How do you hold on to a helical surface where oily side chains lie right beside charged ones? Burying the first kind is rewarded, but burying the second costs energy unless something replaces the water. That is the problem set by our target, an ArsR/SmtB family transcription factor from Microbacteriaceae.

Here is the target: MVERIELTDEQMDRIFHALSQSTRRDMLRRTLEGERSVSELAREYDMSFAAVHKHVSVLERAELVVKRVAGRERRIRANPDMIARTRTLLAQYEAMWRARIARLDELLAEEPNPSDSNAPA

And here is our starting nanobody: EVQLVESGGGVVQPGGSLRLSCAASGFTLSKYVMYWYRQAAGIERELIAAIMISGSALYVDSVKGRFTISRDNSENTMYLQMNSLRAEDTGLYYCARAGGDDIFFLFLEDDIWGQGTLVTVSS

Folding the sequences together gives this model.
């Protein structure tokens, strides 16, 4: 059975909060390209382990990354399926905006303005 | 060389059905999120369906319940089964492979595209 995936308001809030900072968006990009440990991310951004852990926790709460335990370290990987859910949600919003624009065009056409513009070329 | 080739478009009556195919070469389809887009005359391409790496499907409301996205990993092919077709479904249908690193724009710039297959639903 094909699962229809909807996001709750709470899930959407977490996703938008997670994506609101450029550092977290870049972490998502890097961890989509390949797994990273916290220490690798700390070196890549020249920031403390605590600061990286806070960013990763925000991403994880939004389900935009997953952690995999490998021995004593945690490997962080972007969740491409949640990225797809986010892209599809945005596509749905775009479709809703198009429908509202089309309805506005219909309302404007109900009383067509008979103004003739005979501006010379 | 990475390629996507769509097929299966055609002319169909309202209420009819079509099955589109997207044959992938140069990469393993199941390792990527795959999308279906459509483009009606005069508007931008719009995403309508996705199949996630997990195999779960996503749909926009306008096609929900009428269209089914699927893939056959042994054939390296994705499908779009379109039922209960309507005049507004008329357009050029594209499959796309999600880009690996373009989360920041949520756009199609890094996506790989096919050439499209035309679906016409005659009213």
């Amino acid at each position: 059975m094909v699962e229809r995936i909807e996001l709750t308001d709470e899930q959407m809030d977490r996703i938008f909060h997670a994506l609101s900072q450029s550092t977290r968006r870049d972490m998502l990009r890097r961890t989509l390209e390949g797994e990273r440990s916290v220490s690798e991310l700390a070196r890549e951004y020249d920031m403390s382990f605590a600061a990286v852990h806070k960013h990763v926790s925000v991403l994880e709460r939004a389900e935009l990354v997953v952690k995999r335990v490998a021995g004593r370290e945690r490997r962080i990987r972007a969740n491409p399926d949640m990225i797809a859910r986010t892209r599809t949600l945005l596509a749905q919003y775009e479709a809703m905006w198009r429908a509202r624009i089309a309805r506005l065009d219909e309302l404007l056409a109900e009383e067509p303005n008979p103004s003739d513009s005979n501006a010379p070329a | 060389e990475v390629q996507l080739v769509e097929s299966g478009g055609g002319v169909v009556q309202p209420g009819g059905s079509l099955r589109l195919s997207c044959a992938a070469s140069g990469f393993t389809l199941s390792k990527y999120v795959m999308y279906w887009y459509r483009q009606a005359a005069g508007i931008e391409r719009e995403l309508i369906a996705a199949i996630m790496i997990s195999g779960s499907a996503l749909y926009v409301d306008s096609v929900k319940g009428r269209f089914t996205i699927s893939r056959d990993n042994s054939e390296n092919t994705m499908y779009l089964q379109m039922n209960s077709l309507r005049a507004e479904d008329t357009g050029l249908y594209y499959c796309a492979r999600a880009g690996g690193d373009d989360i920041f724009f949520l756009f199609l710039e890094d996506d790989i595209w096919g050439q499209g297959t035309l679906v016409t639903v005659s009213s």

The structures and the effects on binding are all computed, and none has been tested experimentally. Numbering runs sequentially along each chain, not by an antibody scheme. Every mutation is made in the binder, on the best design so far, which we call the template.

## Design 1

We begin with Y35→D in CDR1 and L58→D in CDR2. The starting nanobody cannot be placed reliably on the target, so its contacts are unknown. For this pair, predicted binding is lower. The variant's placement is also uncertain, leaving no structural explanation.

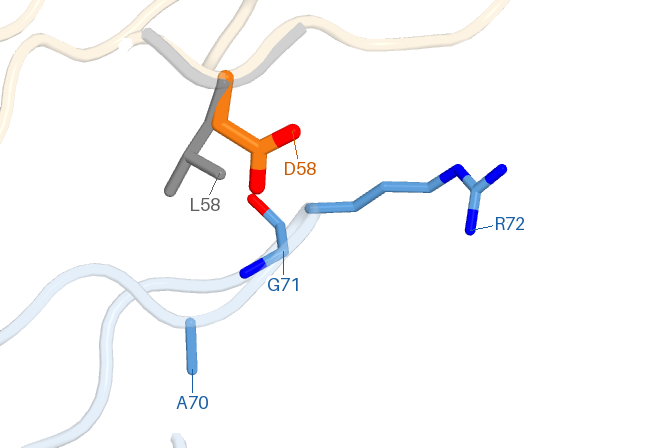
L58→D near target A70, G71 and R72, with the old binder laid onto the new pose, the old side chain gray, the new one orange and target residues blue. Each close-up shows one of several predicted models, with close polar atoms joined by dashes; the text follows the consensus of the predictions, so the two can differ.

## Design 2

Next, Y59→V trades an aromatic ring in CDR2 for a small branched side chain. Predicted affinity is compromised. We still have no trustworthy pose, and we keep the original template.

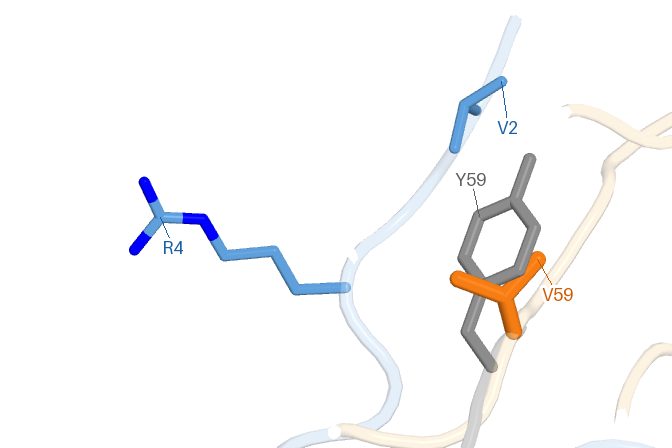
Y59→V beside target V2 and R4.

## Design 3

Now take V33→A in CDR1 with Y59→F, which removes only a hydroxyl. With these mutations, the binder appears in the model to bind less tightly. Its position remains unresolved, and either mutation could be responsible.

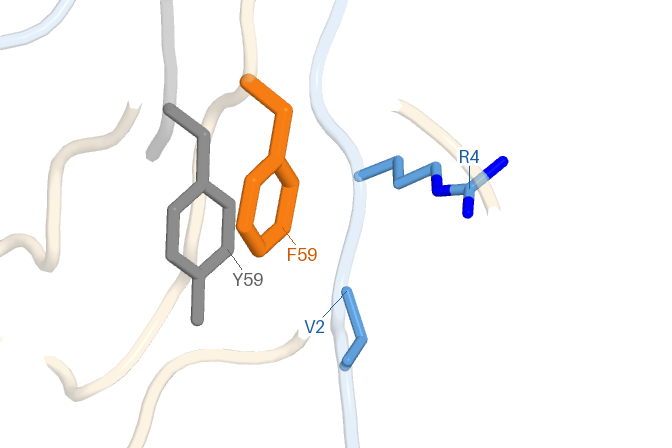
Y59→F beside target V2 and R4.

## Design 4

In CDR3, F104→D exchanges a ring for a negative charge. Following this mutation, the binder is expected to bind less tightly. Perhaps the hydrophobic ring is useful, though we have no dependable contacts to show it.

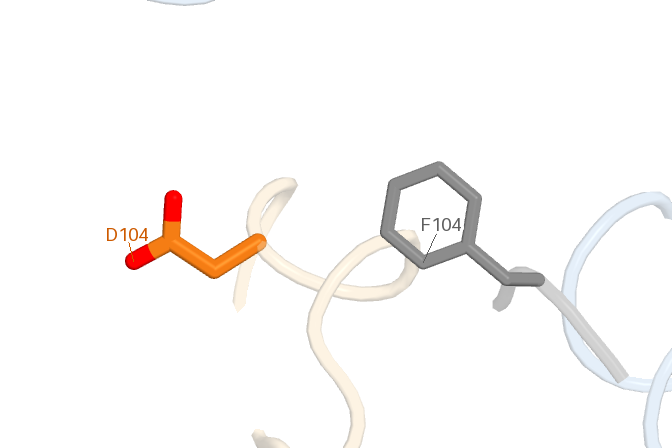
F104→D, with the old binder laid onto the new pose and no target residue near enough to draw.

## Design 5

What if F104→D comes with M52→L in CDR2? Evaluated computationally, the combination hurts binding. The pose is again uncertain, and since F104→D loses on its own, we learn little about the leucine.

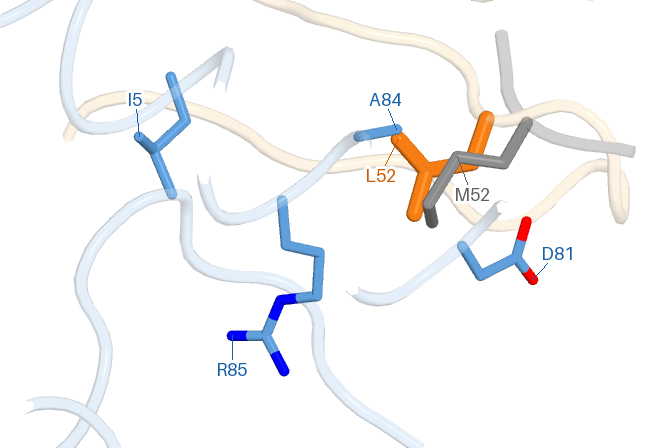
M52→L among target I5, D81, A84 and R85.

## Design 6

Here L58→M joins F104→Q, a polar but uncharged replacement. Carrying both, the binder forms a weaker predicted interaction than the template does. With no credible placement, contacts cannot tell us why.

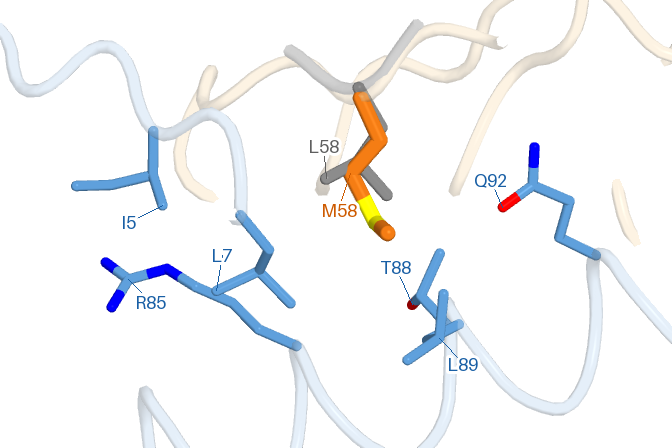
L58→M near target I5, R85, T88 and Q92, with the old binder laid onto the new pose.

## Design 7

I53→T puts a hydroxyl into CDR2, replacing an isoleucine whose partners we cannot assign. For this mutation, predicted binding is higher, and we have a new template.

We also have a pose we can read. T53 hydrogen-bonds to target D81, through both backbone and side chain. Threonine keeps isoleucine's branched shape while offering a donor to the carboxylate, which plausibly anchors the loop.

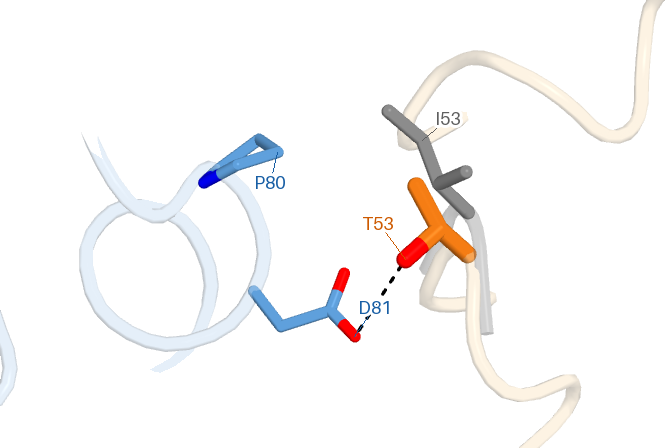
I53→T beside target P80 and D81.

## Design 8

Now consider V33→P with A98→H in CDR3. V33 rests against target P80 and A84, while A98 has no lasting contact. Predicted affinity is improved, and both mutations enter the template.

P33 keeps the same partners, H98 lies against target R87, and binder I103 gains contact with target I83. Histidine's reach may help, as may proline's rigidity, but we cannot separate them.

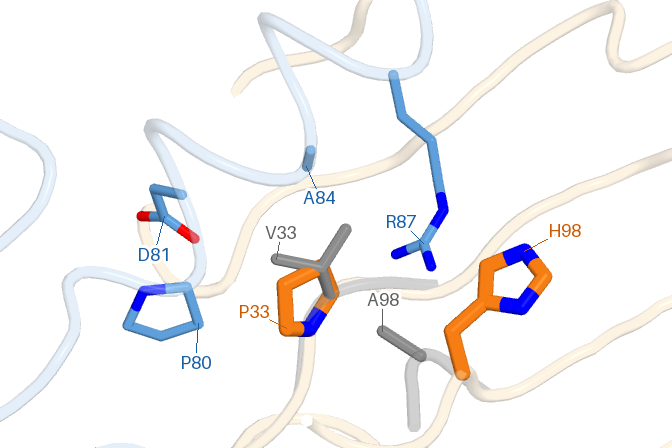
V33→P and A98→H with target P80, D81, A84 and R87.

## Design 9

We pair D101→G with F104→D. In the template, D101 grazes target R29, and F104 brushes target L19 and L90. With this pair, the modeled binder appears to hold less tightly.

G101 only skims target L32, D104 finds no steady partner, and binder I103 loses target I83. A likely cost is the loss of hydrophobic contact along this loop.

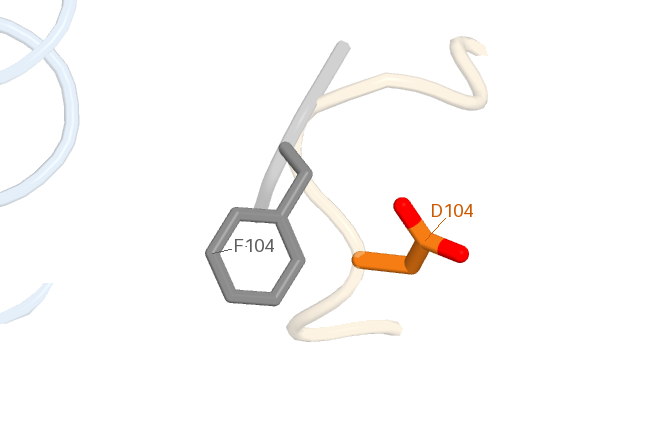
F104→D, with the old binder laid onto the new pose and no target residue within drawing range.

## Design 10

Take D101→G and F104→D again, and add G100→P, at a glycine that lightly touches target R29 and L32. Following these mutations, the binder is expected to bind about as tightly as the template, which we keep.

P100 settles against target L32 and E33, and binder I103 against target R25. G101 and D104 make only glancing contacts. Proline is the sole difference from design 9, so its packing or stiffness may offset that design's loss.

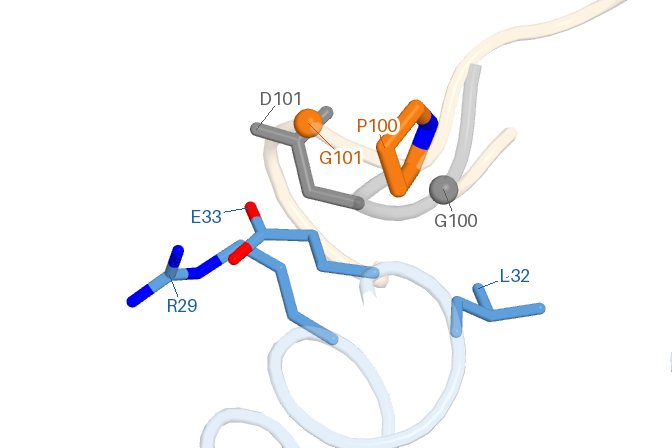
G100→P and D101→G with target R29, L32 and E33.

## Design 11

This design combines G100→E, I103→E and F105→L. G100 grazes target R29 and L32, I103 sits against target L19 and I83, and F105 leans on target R87. In the computed evaluation, the trio hurts binding severely.

The binder can no longer be placed with confidence. Putting a carboxylate where isoleucine meets hydrophobic residues is a reasonable suspect, but that mutation is not tested alone.

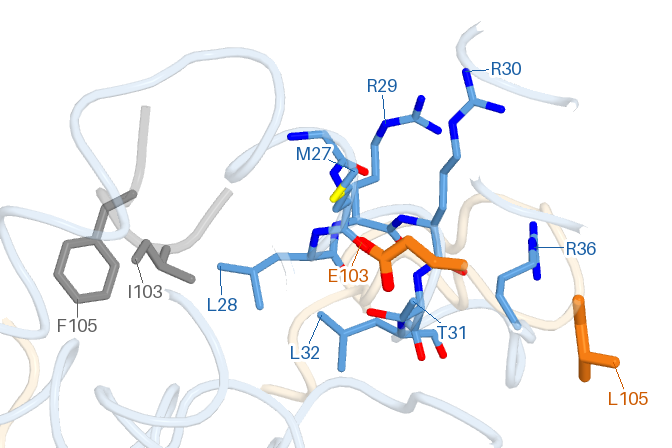
I103→E and F105→L near target L28, R29 and L32, with the variant laid onto the template's pose.

## Design 12

I103→V trims one carbon from the side chain touching target L19 and I83. Carrying valine, the binder forms a predicted interaction that roughly matches the template's, and isoleucine stays.

V103 meets target L28, L32 and I83. Apparently a smaller hydrophobic residue can find comparable company here.

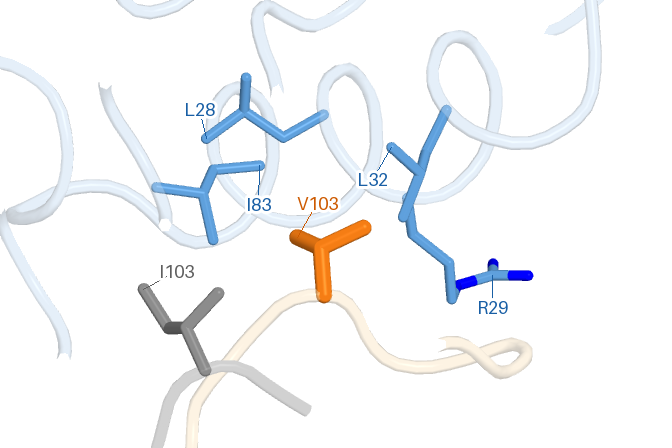
I103→V near target L28, R29, L32 and I83, with the old binder laid onto the new pose.

## Design 13

Back in CDR2, we have M52→L, S56→G and A57→G. M52 contacts target D81, S56 rests on target E3, and A57 brushes target V2 and E3. For this set, computed binding is higher, and all three carry forward.

L52 stays against target D81, neither glycine keeps a steady contact, and binder D61 loses its hydrogen bond to target Q92. These contacts do not explain the gain. Glycine might let the loop adopt a more comfortable turn, but that is conjecture.

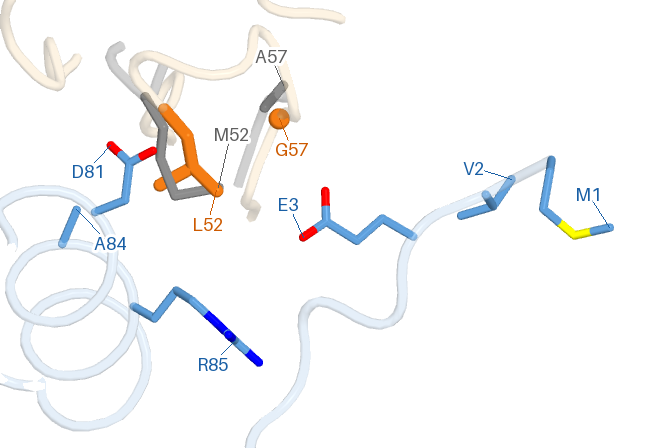
M52→L and A57→G with target V2, E3, D81, A84 and R85.

## Design 14

Next come F105→I and D111→F in CDR3. In the current template, F105 lies against target R25, and D111 has no regular partner. Predicted affinity is essentially unaltered, so the template stands.

I105 lets go of the target, F111 takes up target R87, and binder H98 moves from that arginine to target L32. The gains and losses seem to cancel.

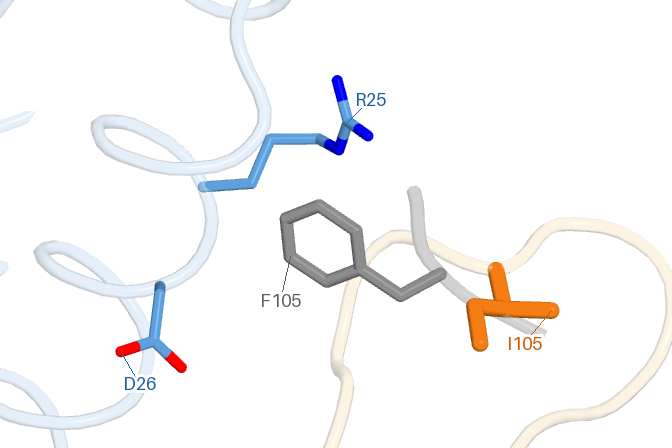
F105→I beside target R25 and D26.

## Design 15

Here D101→G comes with L108→E, also in CDR3. D101 only grazes target R29, and L108 makes no sustained contact. With these mutations, the binder appears in the prediction to bind more tightly, and this becomes our template.

G101 still grazes target R29, and E108 remains unengaged. But binder D102 gains a salt bridge to target R25, and binder I103 gains contact with target L19. The pair may act indirectly, by letting neighboring residues seat better.

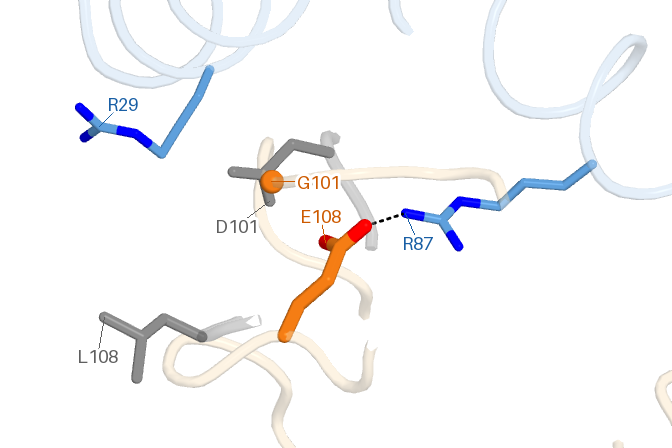
D101→G and L108→E with target R29 and R87.

## Design 16

Now we combine G99→R with F104→D. G99 skims target L32 and R87, while F104 nestles against target L19, R25 and L90. Following these mutations, the binder is expected to bind less tightly, so neither is kept.

The pose shifts, with R99 just reaching target E33 and D104 just reaching target R87. Binder D102 loses its salt bridge, and binder I103 exchanges target L19 and T86 for I83. Removing the ring probably unsettles the loop, although the bulky arginine may contribute.

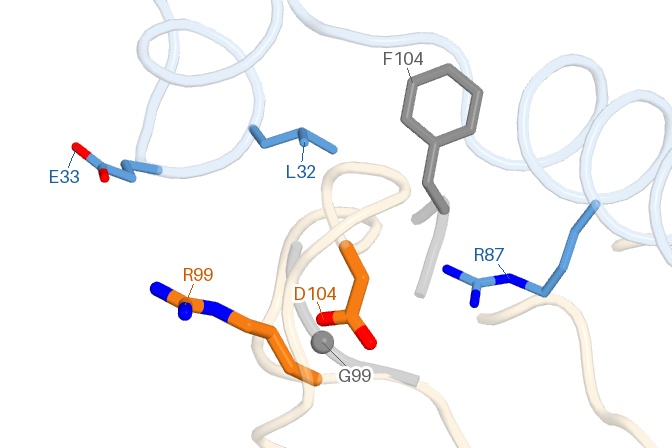
F104→D and G99→R near target L32, E33 and R87, with the old binder laid onto the new pose.

## What this target asks for

Our best is design 15, carrying V33→P, M52→L, I53→T, S56→G, A57→G, A98→H, D101→G and L108→E. It is predicted to bind far better than the start, with moderate confidence in its interface.

Here is its sequence: EVQLVESGGGVVQPGGSLRLSCAASGFTLSKYPMYWYRQAAGIERELIAAILTSGGGLYVDSVKGRFTISRDNSENTMYLQMNSLRAEDTGLYYCARHGGGDIFFLFEEDDIWGQGTLVTVSS

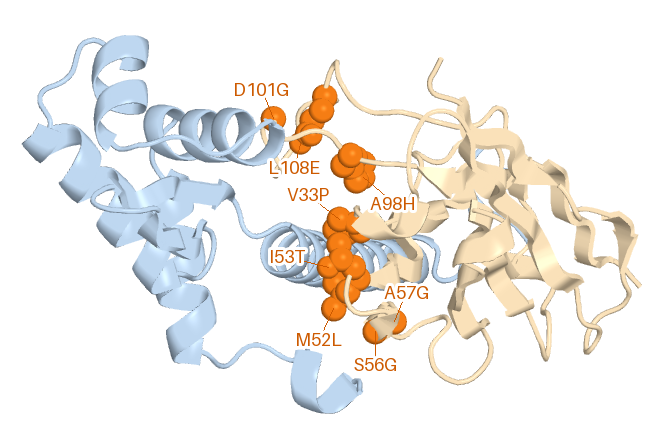
The whole final complex, with the target pale blue, the binder pale orange and side chains that differ from the start as orange spheres.

The predictions favor a small hydrogen-bond donor at binder position 53, facing target D81 and flanked by binder L52 and the backbone of S54. They favor packing side chains along the adjoining helix: binder P33 and Y35 around target A84, H98 on target R87, and L58 on target I5, R85 and T88. The framework contributes too, with L47 and V60 on target A91, D61 again hydrogen-bonded to target Q92, and E44 paired with target R98.

In CDR3, they favor an acid at 102 for target R25, isoleucine or valine at 103, and phenylalanine at 104 against target L19 and L90.

They argue against acids at 103 and 104, although only F104→D is tried alone. No design that gives up F104 beats its template. On this mixed surface, the modeled preference is to keep the target's leucines covered with hydrophobic side chains, and to put interface charges where an opposite charge can meet them.